# Binding the strand edge and helix of an aldolase

The binder covers a surface of 2-dehydro-3-deoxy-phosphogluconate aldolase from Zophobas morio made up of a β-strand, the loops at either end and a neighboring helix. All structures and binding effects described here are predicted by computation, and none has been measured in a laboratory.

Target sequence: MSNIQKHFEEFSKSKISVIVRTNDYDHALKIIEGSAKGGIKFVEITLTIPNALKLIKEATTKFPDLAIGAGTVMNIAEAKESLEAGATYLVSPICDLELLR

Starting binder, an 81-residue minibinder: HTLIVKAIAEAPTADGKGLITITITIRIEDKSDIVVLRKGIKATEYWIEAFKDNPRLKEIVRRVRAMKKFLEDVLEAVKAQ

Backbone model:
Amino acid sequence: MSNIQKHFEEFSKSKISVIVRTNDYDHALKIIEGSAKGGIKFVEITLTIPNALKLIKEATTKFPDLAIGAGTVMNIAEAKESLEAGATYLVSPICDLELLR
Amino acid sequence: HTLIVKAIAEAPTADGKGLITITITIRIEDKSDIVVLRKGIKATEYWIEAFKDNPRLKEIVRRVRAMKKFLEDVLEAVKAQ
Repeated sequence: MSNIQKHFEEFSKSKISVIVRTNDYDHALKIIEGSAKGGIKFVEITLTIPNALKLIKEATTKFPDLAIGAGTVMNIAEAKESLEAGATYLVSPICDLELLR
Repeated sequence: HTLIVKAIAEAPTADGKGLITITITIRIEDKSDIVVLRKGIKATEYWIEAFKDNPRLKEIVRRVRAMKKFLEDVLEAVKAQ
């Protein structure tokens, strides 16, 4: 609860975010890197990226000041895996995911 | 007044087998938020530098350059307020 509240407050104060969709792992990582170097703290990557969970782990390790979000989360298993990989927020095109309740 | 700036750079890869989409969303409430626009512009500069020498990515680079120009225009408009 307190970590979620703190993250929401930080997201509101940042006023900028990036969403990355691509089918190439290395391109995604370079976009994440450029976002970090530009000073953007909130970067969402879609789980449709090949090896997205590995990418989340690598990005959170290399850029510890970023909040990496997992996008296109379609079920609870993907949500849990993304959080375990280091994602700090989740985005779903389906608002009826039970984890959002 | 709050200004929401949403800019999208989207292009297929040269082989036609993929699509790269980069979306920036920025919220501007007053002139002090020009620093946020500068962050977006700087990120576009790093993306261009990372991709400019890859001939398979010419289209996305063109779109990111357009995104950069758009953010620069918004920056100047906000500064003129």

The binder's second strand pairs with the target's backbone from Lys15 to Arg21, while its first helix lies against the target's helix from His27 to Gly38. Every swap is made in the binder, and each mutant is compared with the parent sequence, meaning the best design so far.

## The paired strand and the helix beside it

Q: What does T25I do in the binder's second strand?

A: The mutant scores about level with the parent sequence and is not kept. Binder Thr25 forms a backbone hydrogen bond with target Ser17, and isoleucine retains it. Both side chains are β-branched and suit a strand, so the threonine hydroxyl appears dispensable.

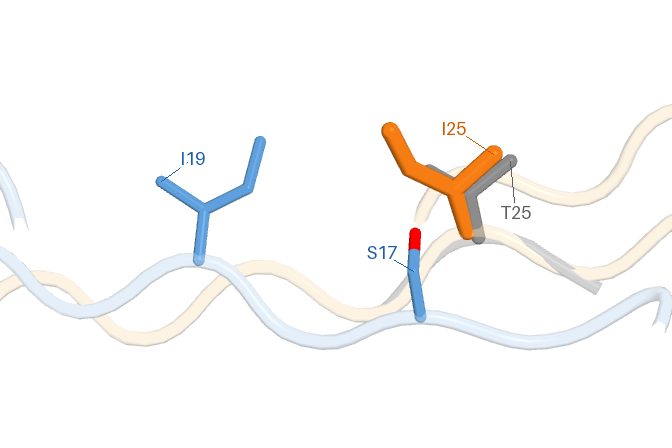
T25I beside target Ser17 and Ile19, with the old side chain in gray, the new one in orange and target residues in blue. Throughout, dashed lines are the polar contacts of just the one model drawn; some don't hold up in repeat predictions, and the text doesn't count them.

Q: How does K42N+F51Y fare in the first helix?

A: It is predicted to destabilize the complex greatly and is discarded. In the parent sequence, binder Lys42 rests on target Gly38, and binder Phe51 sits against target His27, Lys30 and Ile31. The mutant cannot be placed reliably on the target, so its contacts are unknown. A tyrosine hydroxyl might be hard to accommodate there, or asparagine might weaken the helix, but the two effects cannot be separated.

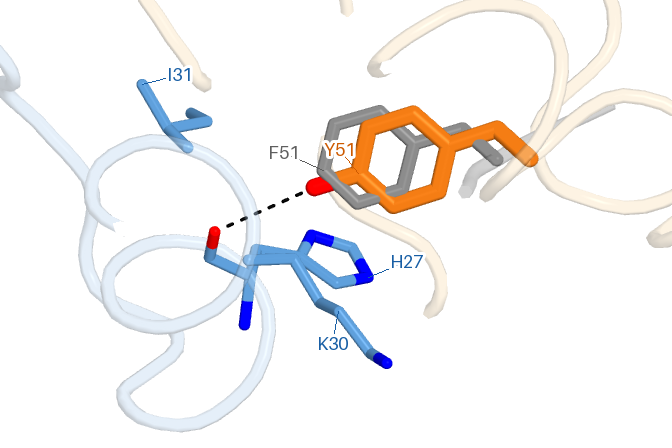
F51Y with target His27, Lys30 and Ile31.

Q: What follows from I20K+L57M?

A: This mutant scores below the parent sequence and is dropped. Binder Ile20, in the strand, touches target Thr22, whereas lysine lies against target His27 instead. In a binder loop, Met57 meets His27 just as Leu57 does. Binder Thr13 also picks up target Asn23. A charge may be unwelcome at position 20, though the methionine could share the blame.

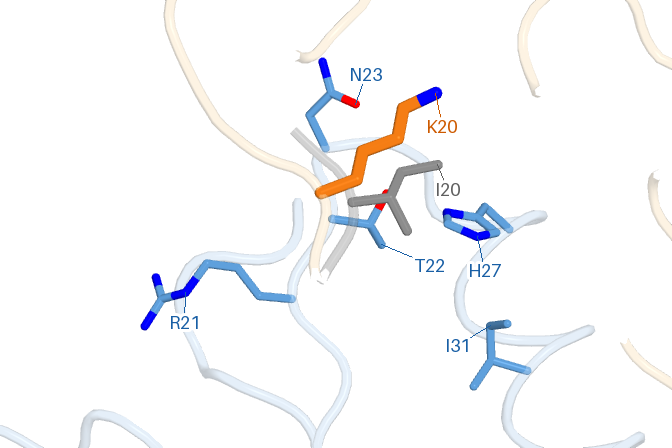
I20K with target Arg21, Thr22, Asn23, His27 and Ile31.

Q: What happens with T21N+R27K, both in the strand?

A: Predicted stability hardly moves, and the parent sequence stays. Binder Asn21 keeps threonine's backbone bond to target Arg21 and adds side-chain contact with it. Binder Lys27 keeps arginine's backbone bond and packing with target Lys15. It loses a hydrogen bond to the backbone of target Ser12, but its positive charge is no longer close to that of Lys15, so gains and losses may cancel.

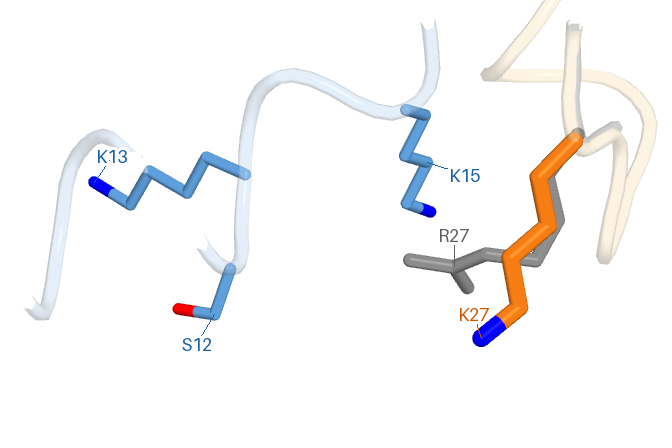
R27K with target Ser12, Lys13 and Lys15.

Q: What does I20M do on its own?

A: It is predicted to stabilize the complex, and the mutant becomes the parent sequence. Binder Met20 retains isoleucine's contact with target Thr22 and also reaches Ile31 on the target's helix. Its longer, flexible, nonpolar chain plausibly fills the space between them better. In a nearby binder loop, Thr13 and Asp15 gain hydrogen bonds to target Asn23, which may also contribute.

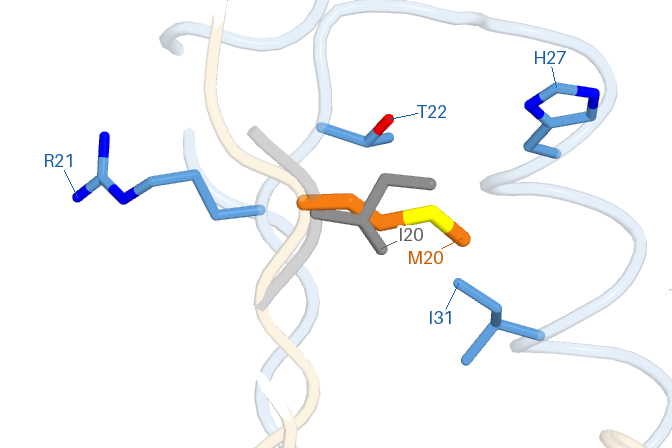
I20M with target Arg21, Thr22, His27 and Ile31.

## The hydrophobic patch and its borders

Q: How does G40A affect the complex?

A: It scores much like the parent sequence and is not adopted. Glycine at this position in the binder's first helix only grazes target Ile16 and Ile40, and so does alanine. The added methyl group seems to fit without making a useful contact.

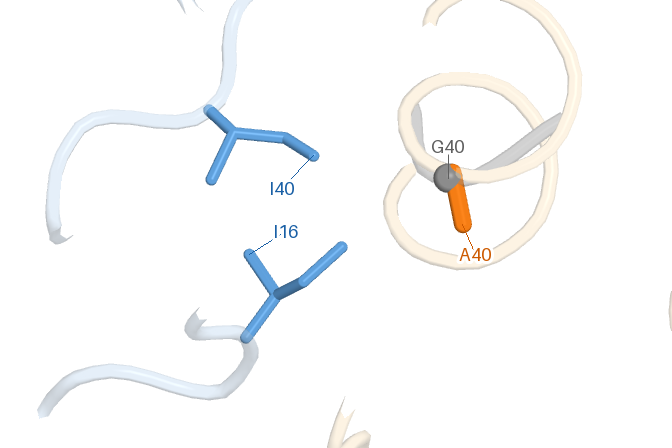
G40A near target Ile16 and Ile40.

Q: What comes of T13F+I26L?

A: The pair is predicted to destabilize the complex and is set aside. Binder Phe13 still touches target Asn23 but lacks the hydroxyl for threonine's hydrogen bond. Binder Asp15 loses its own bond to Asn23, and binder Ala50 leaves target Lys30. In the strand, Leu26 meets target Ile16 as isoleucine does. A bulky ring may suit the polar loop poorly, but neither swap is tested alone.

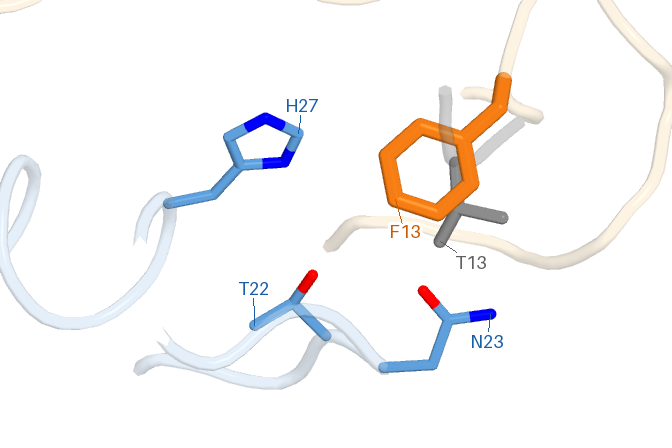
T13F with target Thr22, Asn23 and His27.

Q: Where does V36L+W47Y leave the first helix?

A: The complex is predicted to be about as stable as before, so neither swap is kept. Binder Trp47 spans target Val18, Ile31, Gly34 and Ser35, and donates a hydrogen bond to the Ile31 backbone. The smaller tyrosine covers Ile31 and Gly34 and bonds to Ser35 instead, which may make up for its shorter reach. Binder Leu36 keeps valine's contact with target Lys15 but loses Ile16.

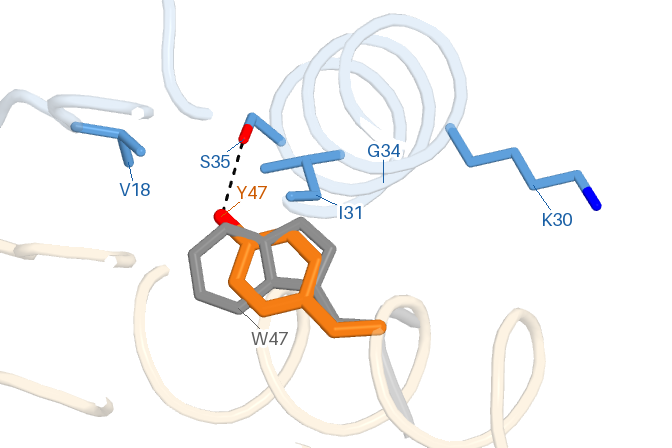
W47Y with target Val18, Lys30, Ile31, Gly34 and Ser35.

Q: What is the effect of I22L+I24V in the strand?

A: The mutant scores neither clearly above nor below the parent sequence, which stays. Binder Leu22 touches target Val20 in addition to the Ile31 that isoleucine meets, and binder Val24 still reaches target Ile16. Binder Trp47 loses contact with target Ser35. This greasy face of the strand seems to tolerate modest changes in shape.

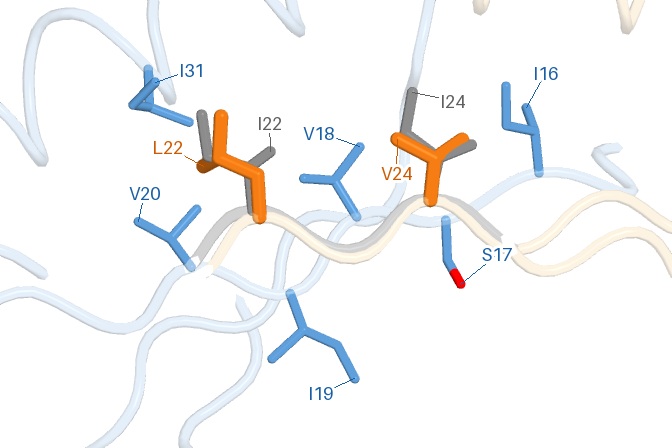
I22L+I24V with target Ile16, Val18, Val20 and Ile31.

## Around target Lys15 and the end of the target's helix

Q: How does E29D+F70K compare?

A: It scores above the parent sequence and replaces it, so both swaps join I20M. In a binder loop, Asp29 forms the same salt bridge to target Lys15 as Glu29. Position 70, in the second helix, has no lasting contact with the target as either phenylalanine or lysine. The contacts do not explain the gain, and neither swap can claim it alone.

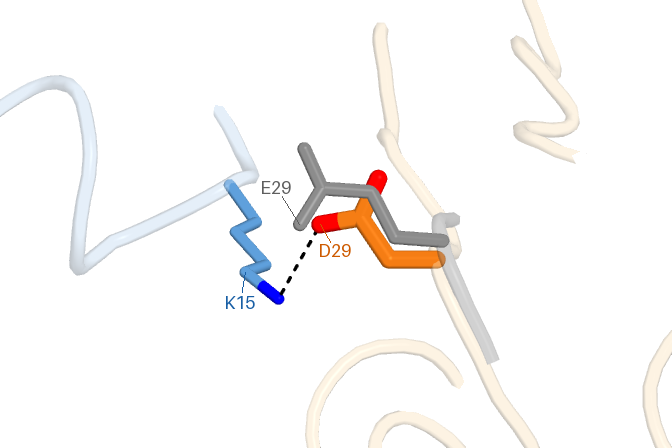
E29D with target Lys15.

Q: What does D29H+A43N do?

A: This mutant scores far below the parent sequence and is rejected. Binder His29 gives up aspartate's salt bridge to target Lys15 and finds no regular partner. Binder Ala43, in the first helix, only brushes target Gly34, Ser35, Gly38 and Ile40, while the larger asparagine presses against Ile40. Binder Asp15 and Arg27 also lose hydrogen bonds to target Asn23 and Ser12, respectively. The missing charge, a polar group in a tight space, or both could be responsible.

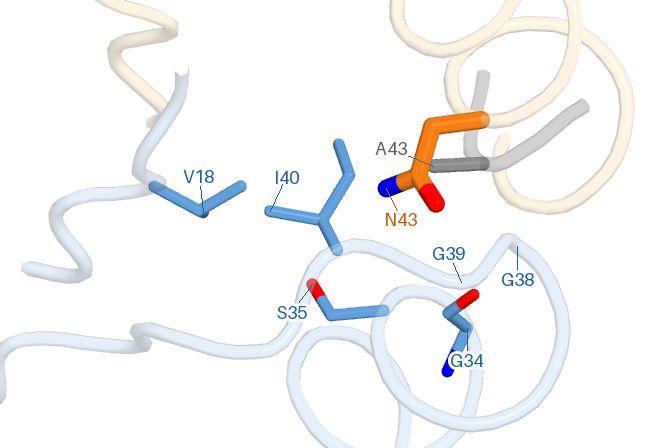
A43N with target Val18, Gly34, Ser35, Gly38 and Ile40.

Q: And I22L+A43Q?

A: It is predicted to destabilize the complex severely and is not kept. Binder Leu22 again touches target Val20 and Ile31. Binder Gln43 goes beyond alanine's light contact, bonding to the backbone of target Gly34 and lying against Ser35 and Ile40, while binder Thr13 and Asp15 let go of target Asn23.

Because I22L is tolerated alongside I24V, suspicion falls on A43Q, although it is not isolated. Glycines let helices approach closely, and a larger residue facing them may force the binder to shift despite the new contacts.

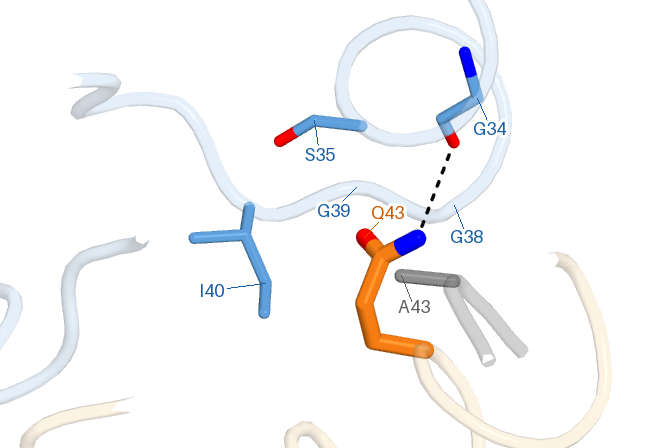
A43Q with target Gly34, Ser35, Gly38, Gly39 and Ile40.

Q: What changes with V36S?

A: Predicted stability is essentially unchanged, and valine stays. In the binder's first helix, Val36 touches target Lys15 and Ile16, while the smaller serine reaches only Ile16. Binder Tyr46 also loses target Gly38. With leucine tolerated in an earlier pair, position 36 appears undemanding.

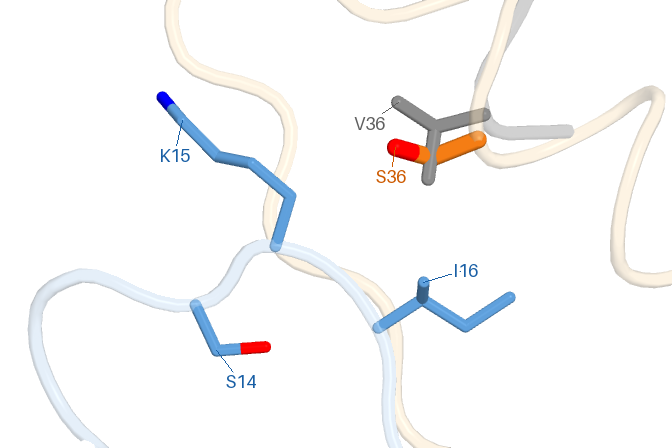
V36S with target Ser14, Lys15 and Ile16.

## Along the strand and the rim of the interface

Q: How does I26M fare?

A: The mutant scores on a par with the parent sequence and is not adopted. Methionine lies against target Ile16 just as binder Ile26 does. Unlike at position 20, its extra length finds no new partner, which may be why it brings no gain.

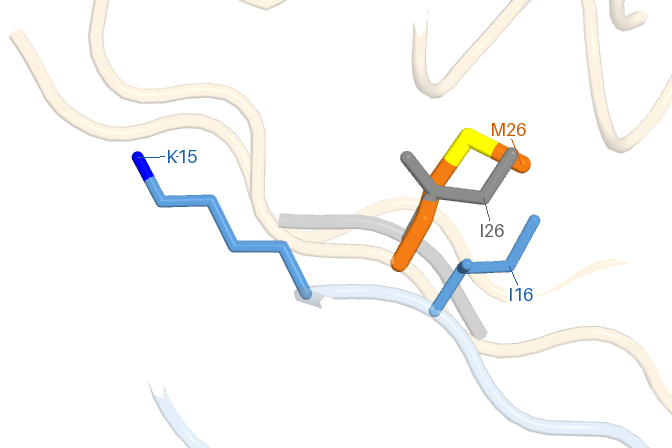
I26M with target Lys15 and Ile16.

Q: What results from T21E+V36L?

A: No clear change in stability is predicted, and the parent sequence stands. Binder Glu21 keeps the backbone bond to target Arg21 and adds a salt bridge with it. Binder Leu36 here touches target Lys15 and Ile16, as valine does. Binder Thr13 and Asp15 lose their bonds to target Asn23. That loss may offset the salt bridge, or the charge pair may be worth little in competition with water.

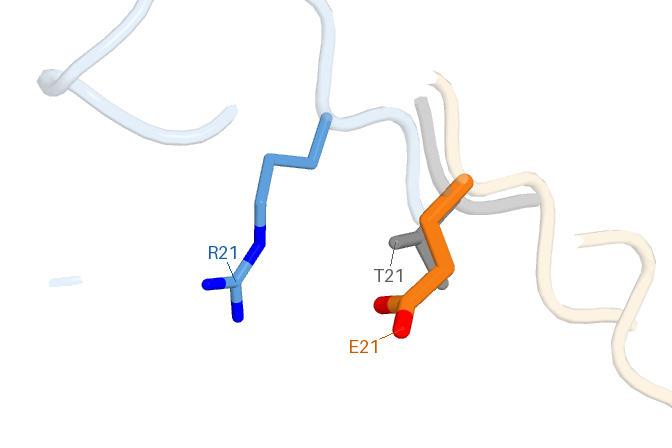
T21E with target Arg21.

Q: What does K42R do in the first helix?

A: It scores about the same as the parent sequence, so lysine remains. Binder Arg42 rests on target Gly38 as lysine does and adds a hydrogen bond to its backbone. Such a bond may merely replace one to water while restraining a flexible side chain.

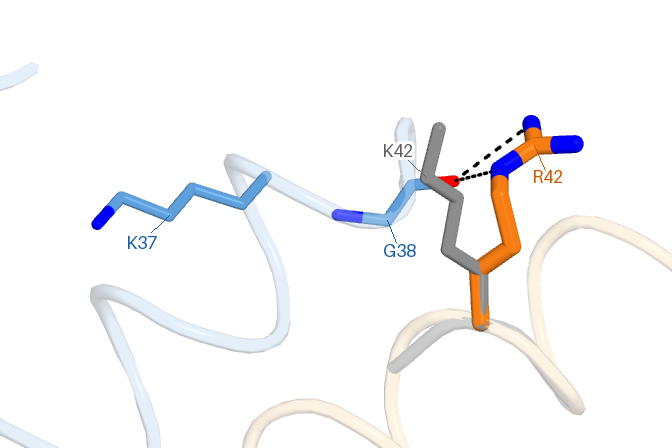
K42R with target Lys37 and Gly38.

Q: How does L19I+I60F compare?

A: The pair leaves predicted stability about where it is and is not carried forward. Binder position 19, in the strand, only skims target Arg21 and Thr22 with either side chain. Position 60, in the second helix, has no persistent target contact before or after. Binder Met20 gains target His27, while binder Thr13 and Asp15 again release target Asn23, suggesting that those loop bonds are not essential.

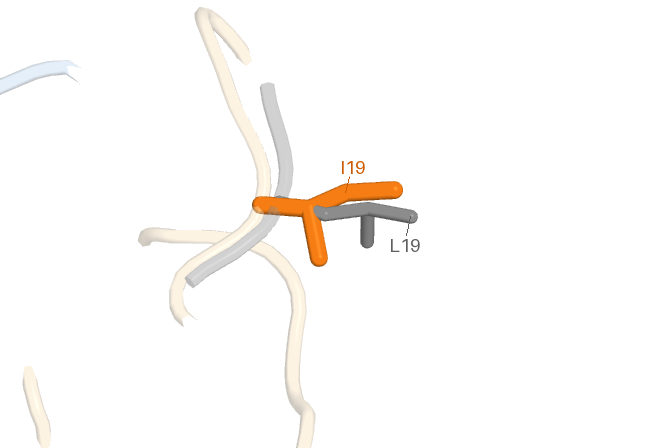
L19I, with no target residue close enough to be drawn.

## What this target wants from a binder

The best design carries I20M+E29D+F70K. It scores far above the starting binder, and its interface is predicted with confidence.

Final sequence: HTLIVKAIAEAPTADGKGLMTITITIRIDDKSDIVVLRKGIKATEYWIEAFKDNPRLKEIVRRVRAMKKKLEDVLEAVKAQ

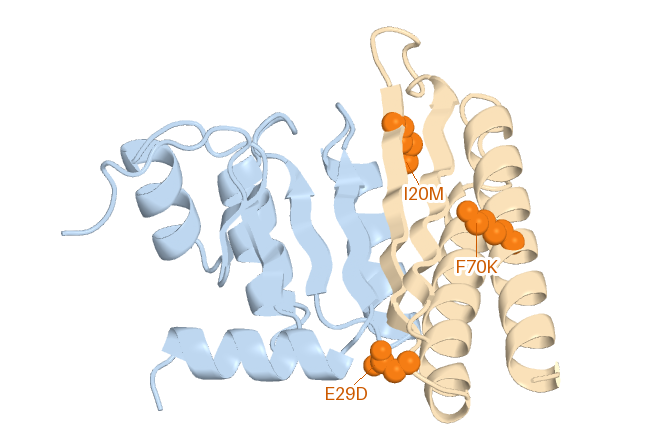
The final complex, with the target in pale blue, the binder in pale orange and side chains that differ from the start as orange spheres.

The predictions favor a strand whose positions 21, 23, 25 and 27 pair with the backbone of target Arg21, Ile19, Ser17 and Lys15. Side-chain identity seems to matter little in the swaps tried at 21, 25 and 27. Nonpolar residues at binder positions 22, 24 and 26 cover target Ile31 and Ile16. Methionine at 20, reaching target Thr22 and Ile31, is the only swap predicted to help on its own.

Against the target's helix, the favored design places aromatic residues at binder positions 46, 47 and 51, with a small alanine at 43 facing the target's glycines. Binder Asp29 and Asp33 supply negative charge to target Lys15. Lys70 accompanies Asp29, though its role is unexplained.

The predictions argue against a larger polar residue at 43 and against the combinations K42N+F51Y, I20K+L57M and T13F+I26L. They also suggest caution about removing the acid at 29. All these warnings come from paired swaps, so individual blame is uncertain. Added salt bridges or hydrogen bonds at binder positions 21 and 42 bring no clear predicted gain.